The binder, a nanobody, covers a surface of the cyanophage Pam3 baseplate plug protein gp18 where a loop near the N-terminus lies beside a β-strand, mixing acidic and hydrophobic side chains.

Target: MAVRDYIPIEIDNIPELFEIDLAGRSYLFGINYAASEDLYSVDLYDINEVPIILGEKLVLNERLWSDFVNDQLPPIDIVPLDESGKEQCITKENFMKTVFLYVDDLSDEVQNPSLDNEVG

Starting nanobody: EVQLVESGGGLVQPGGSLTLSCAASGFTFSTYGMAWYRQAPGKKRELVAYISPHGLTIYMKSVKGRFTISRDNAKNSVYLQMNSLRAEDTAVYYCAALGRNGENNYWGQGTLVTVSS

All structures and outcomes here come from computation, with no experiment behind them. Residues are numbered sequentially along each chain, not by an antibody scheme. Each candidate makes edits to the template, the best nanobody so far, which at first is the starting sequence.

Problem 1. What does Y59→K, in CDR2, do to predicted binding?

Solution. It becomes stronger, and this candidate is the new template. Position 59 keeps its backbone hydrogen bond to target E19, and lysine also rests against that glutamate. A flexible, positive side chain plausibly suits the acidic neighbour.

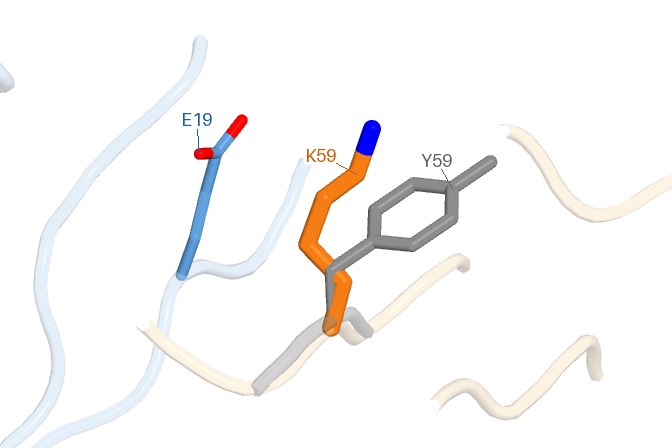
Y59→K beside target E19, with the old side chain gray, the new one orange and the target blue. Only one of the repeated predictions is pictured each time, with dashes for its possible hydrogen bonds; the text counts only contacts that most of the models share.

Problem 2. How does a candidate with Y50→A and I58→V, both in CDR2, fare?

Solution. Computed binding goes down, so the template stays. A50 still meets target P8, but V58 loses target I7. Nearby, the binder's H54 loses its hydrogen bonds to target D5. Shrinking both side chains may let the loop shift, though neither edit can be blamed alone.

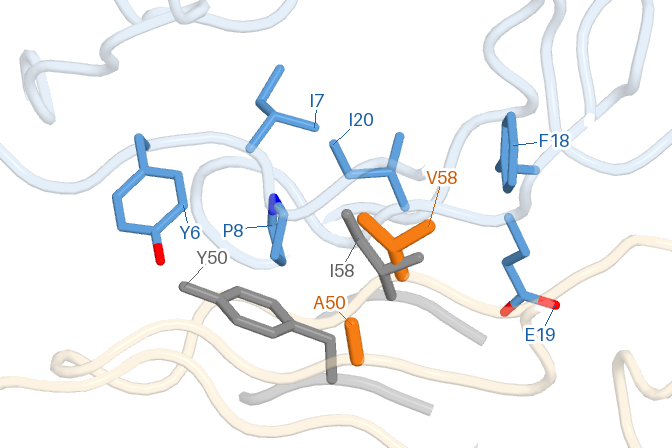
Y50→A and I58→V with target I7, P8, F18 and I20.

Problem 3. What follows from S52→T together with K59→I in CDR2?

Solution. Predicted binding is much weaker, and both edits are dropped. T52 hydrogen-bonds to target D5 as serine does. I59 keeps the backbone bond to target E19 but no longer packs against it, and binder K64 lets go of target I47. Losing the lysine, crowding by threonine's methyl group, or both could be responsible.

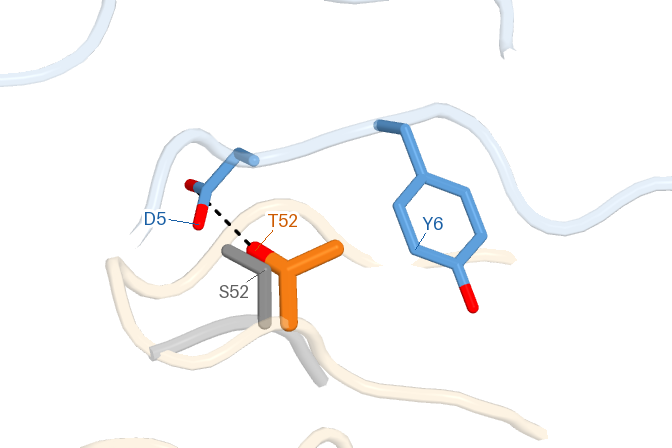
S52→T near target D5 and Y6.

Problem 4. Which way does computed binding move with T31→L in CDR1 and L98→K in CDR3?

Solution. It goes up, and both edits enter the template. Where L98 only grazes target Y6 and P8, K98 forms a salt bridge with target E10, which binder L47 now also contacts. Residue 31 touches target V3 either way, so the charge pair is an appealing explanation, although it is not tested alone.

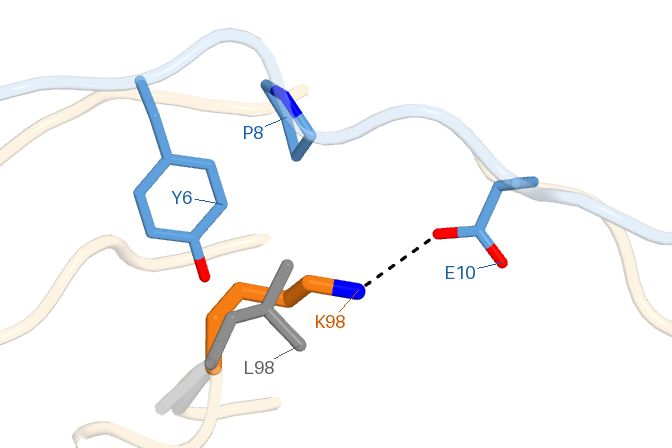
L98→K with target Y6, P8 and E10.

Problem 5. What is the effect of H54→F in CDR2?

Solution. Computed binding falls sharply, and the template keeps H54. Phenylalanine still lies against target V3 and D5, but the hydrogen bonds to D5 and to the backbone of V3 disappear. The site appears to need histidine's polar atoms as well as its ring.

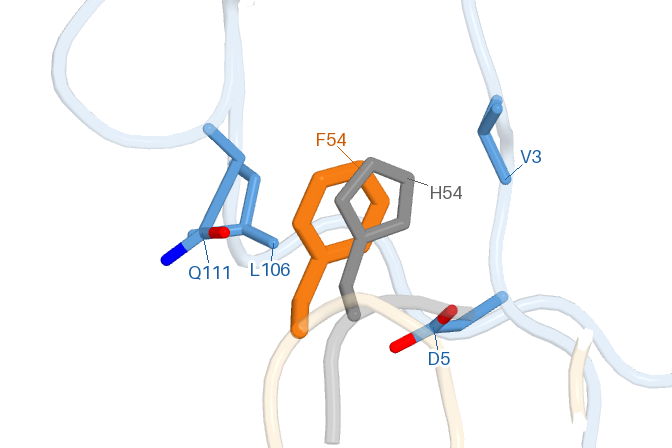
H54→F beside target V3 and D5.

Problem 6. How does L31→W in CDR1 compare with the template?

Solution. Predicted binding is about the same, and L31 stays. Tryptophan keeps the contact with target V3 and reaches target M1 too. Extra contact with a chain end, which is often mobile, may be worth little.

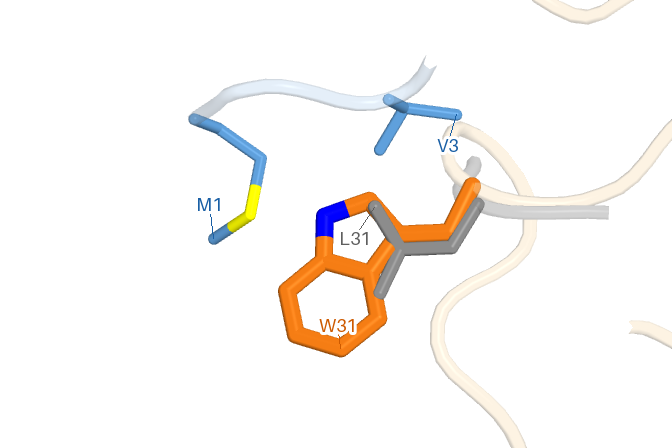
L31→W with target M1 and V3.

Problem 7. What happens with L56→M in CDR2 and R100→W in CDR3?

Solution. Predicted binding is stronger, and the template takes both edits. L56 contacts only target I20, whereas M56 reaches target I7, I20, L22 and V103, suggesting that the unbranched chain fits this hydrophobic patch. R100 has no stable contact in the template, and W100 just brushes target Y6 and F100. Binder K61, K64 and K98 also gain packing. The share due to each edit is unknown.

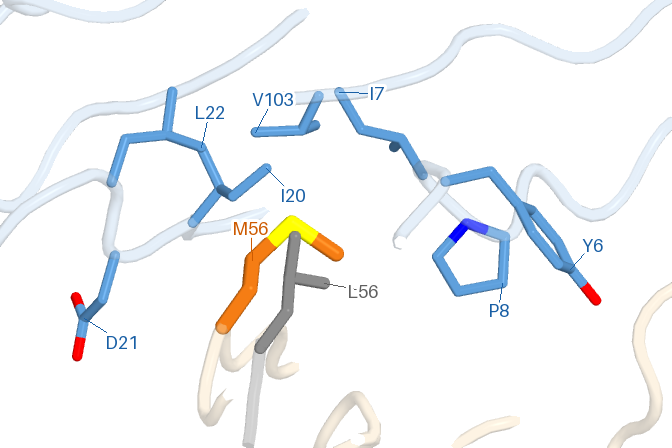
L56→M among target I7, I20, L22 and V103.

Problem 8. What does the single CDR2 edit S52→K do?

Solution. Computed binding drops steeply, so S52 remains. Serine sits against target D5 and hydrogen-bonds to it. With lysine, the nanobody cannot be placed reliably, so there are no new contacts to read. The long side chain may not fit, despite a charge that complements D5.

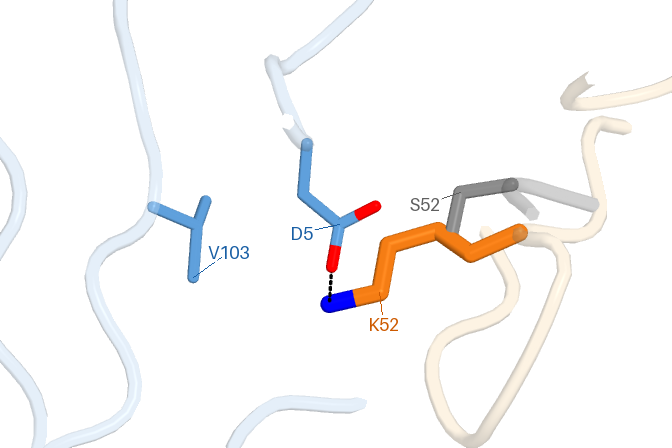
S52→K with target D5 and V103.

Problem 9. Where does pairing P53→Q in CDR2 with W100→Y in CDR3 lead?

Solution. To weaker predicted binding, and the template is unchanged. Proline's packing against target V3 gives way to glancing contacts with target V3, R4 and D5. Y100 gains contact with V3 and a hydrogen bond to target E83. Those gains may not make up for losing a rigid proline between binder S52 and H54.

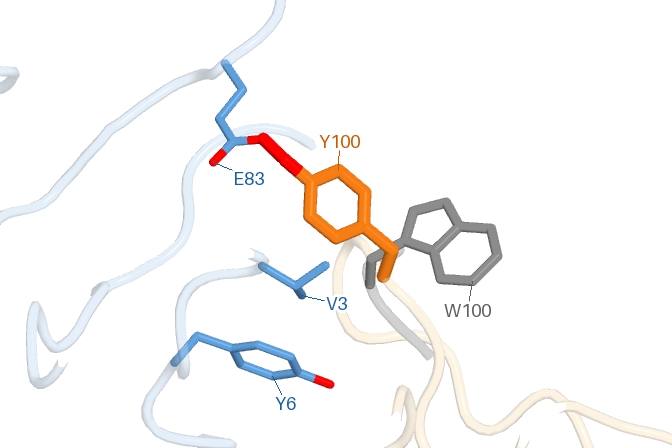
W100→Y with target V3, Y6 and E83.

Problem 10. How does a candidate carrying I58→T in CDR2 and G99→A in CDR3 do?

Solution. Computed binding holds about level, and neither edit is adopted. T58 covers target P8, F18 and I20 as isoleucine does, and A99 retains the backbone hydrogen bond to target Y6. Binder K64 and K98 lose some packing. Threonine's similar branched shape may explain the tolerance.

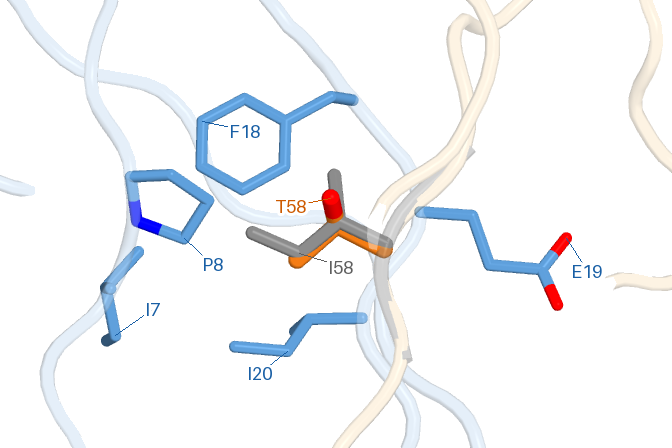
I58→T against target P8, F18 and I20.

Problem 11. What comes of L31→D in CDR1 with K59→Y in CDR2?

Solution. Computed binding goes down, and the candidate is set aside. D31 contacts target V3 more than L31 does in this template, and Y59 keeps both the backbone bond and packing with target E19. However, binder T57 loses a hydrogen bond to target D21, and binder K64 loses target L28. Both edits make the nanobody more negative, which probably suits this acidic surface poorly.

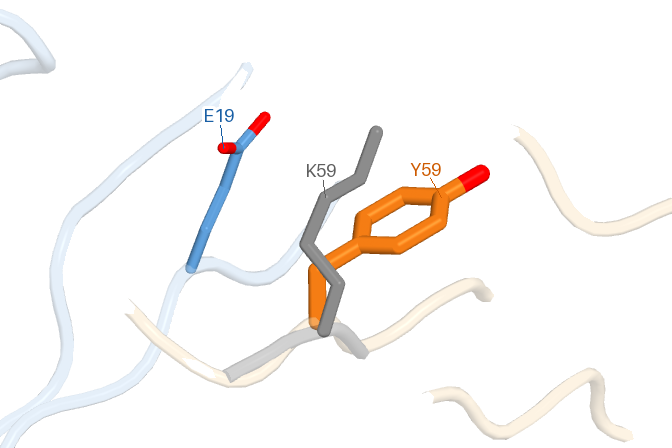
K59→Y beside target E19.

Problem 12. What is the result of H54→G in CDR2 plus K98→L in CDR3?

Solution. Predicted binding is far weaker, so the template stands. G54 retains only a backbone hydrogen bond to target D5. L98 touches target P8 but gives up target Y6 and the salt bridge to target E10. Two acidic residues each lose a side-chain partner, a likely cause of the drop.

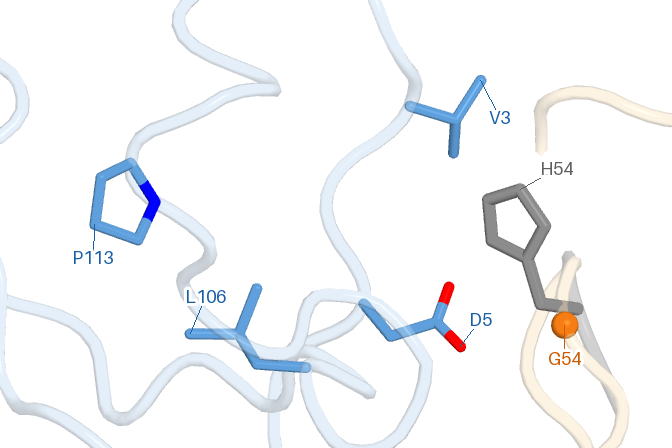
H54→G near target V3 and D5.

Problem 13. How do the neighbouring CDR3 edits K98→W and G99→M play out?

Solution. Computed binding goes down a long way, and neither is kept. W98 lies against target Y6, P8 and E10 but cannot form the salt bridge. M99 loses the backbone hydrogen bond to Y6 and only skims that residue. Bulk seems a poor substitute for these polar links.

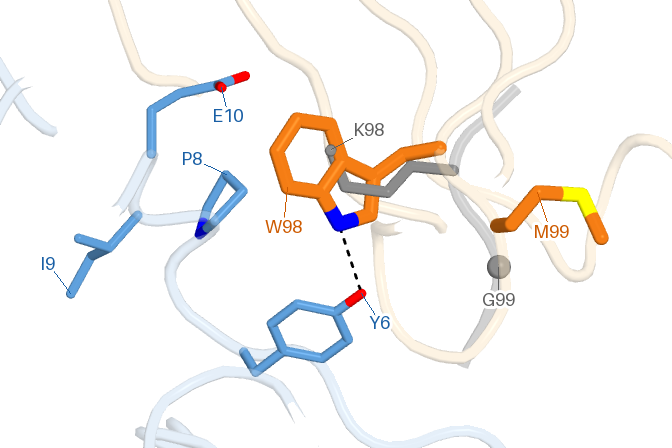
K98→W and G99→M with target Y6, P8 and E10.

Problem 14. What do Y50→V and I58→M in CDR2 do together?

Solution. They make predicted binding much weaker, and the template is retained. Y50 and I58 both cover target P8, and I58 also meets target F18 and I20. The candidate has no dependable modelled position, so disruption of this cluster is only an inference.

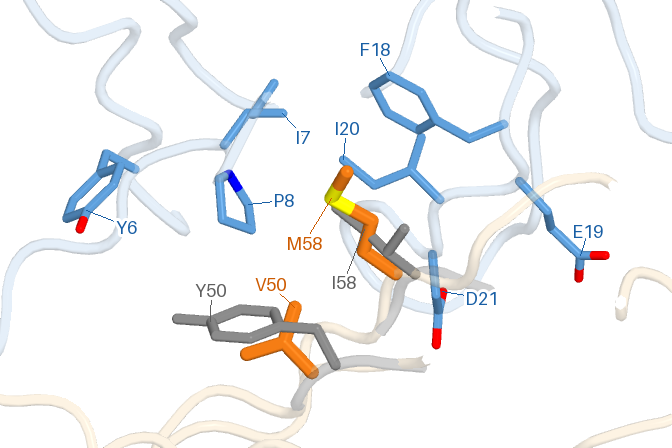
Y50→V and I58→M with target P8, F18 and I20.

Problem 15. And if the CDR2 edits are Y50→H and K59→Q?

Solution. Computed binding falls heavily, and both are discarded. H50 still meets target P8, and Q59 keeps the backbone bond and packing with target E19, while binder K64 trades target L28 for E19. These contacts do not explain so large a loss, though the smaller ring or the missing charge may matter.

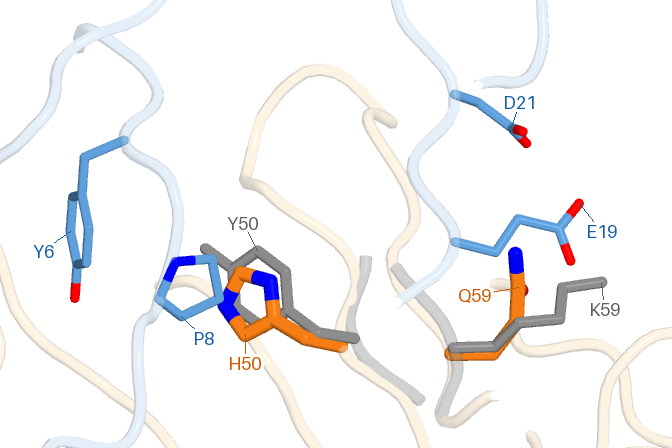
Y50→H and K59→Q with target P8 and E19.

Problem 16. What is predicted for S30→H in CDR1 with P53→S in CDR2?

Solution. Predicted binding is weaker, leaving the template as it is. Residue 30 makes no lasting contact in either form. S53 loses proline's contact with target V3 and only grazes target D5, and binder M56 loses target V103. A looser CDR2 would fit both this result and the earlier candidate with Q53.

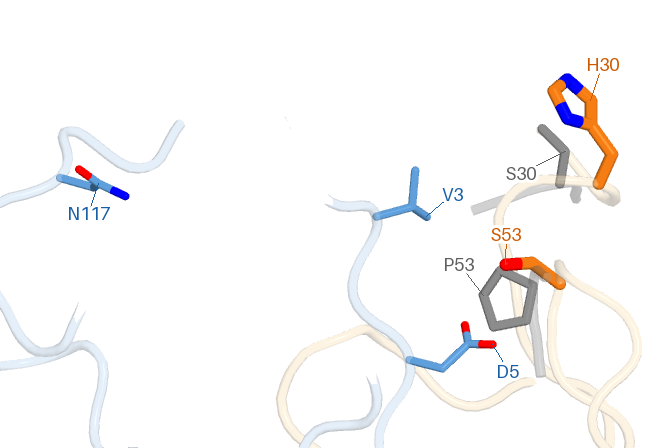
S30→H and P53→S with target V3 and D5.

Problem 17. How does computed binding respond to S30→Y in CDR1 and Y50→S in CDR2?

Solution. It goes down sharply, and the edits are not carried forward. Y30, like serine, finds no stable partner, while S50 hardly reaches target P8. Losing the tyrosine ring against that proline is the likelier cause, although the edits are not separated.

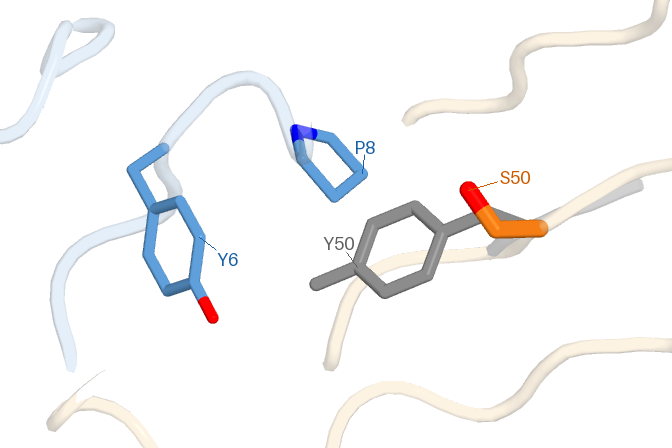
Y50→S near target Y6 and P8.

The best design is candidate 7, which carries T31→L, L56→M, Y59→K, L98→K and R100→W. Its predicted binding is much stronger than that of the starting nanobody, and its interface is modelled with confidence.

Final nanobody: EVQLVESGGGLVQPGGSLTLSCAASGFTFSLYGMAWYRQAPGKKRELVAYISPHGMTIKMKSVKGRFTISRDNAKNSVYLQMNSLRAEDTAVYYCAAKGWNGENNYWGQGTLVTVSS

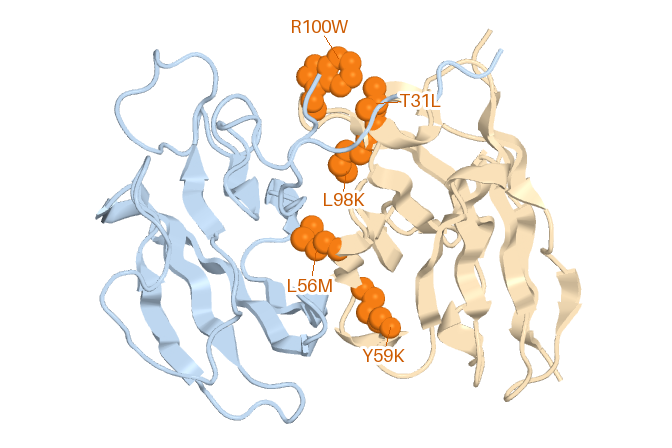
The final complex, with the target pale blue, the nanobody pale orange and the side chains that differ from the start as orange spheres.

The predictions favor a binder whose CDR2 carries most of the interface. The backbones of T57 and K59 pair with the target strand at D21 and E19, while a flexible hydrophobic residue at 56, here methionine, reaches target I7, I20, L22 and V103. Tyrosine at 50 and a branched side chain at 58, isoleucine or apparently threonine, cover target P8. Target D5 is best served by a small hydrogen-bonding serine at 52 and histidine at 54, with proline between them.

They also favor positive charge facing the target's glutamates: lysine at 59 beside E19, and lysine at 98 bridging to E10. A small residue at 99 preserves the backbone bond to target Y6. Binder positions 30, 31 and 100 look peripheral.

The changes to avoid, on these predictions, are lysine at 52, loss of the polar ring at 54, and removal of the lysine at 59 or 98. Candidates that replace Y50 or P53, or put a long side chain at 99, also have weaker computed binding, though each carries a second edit.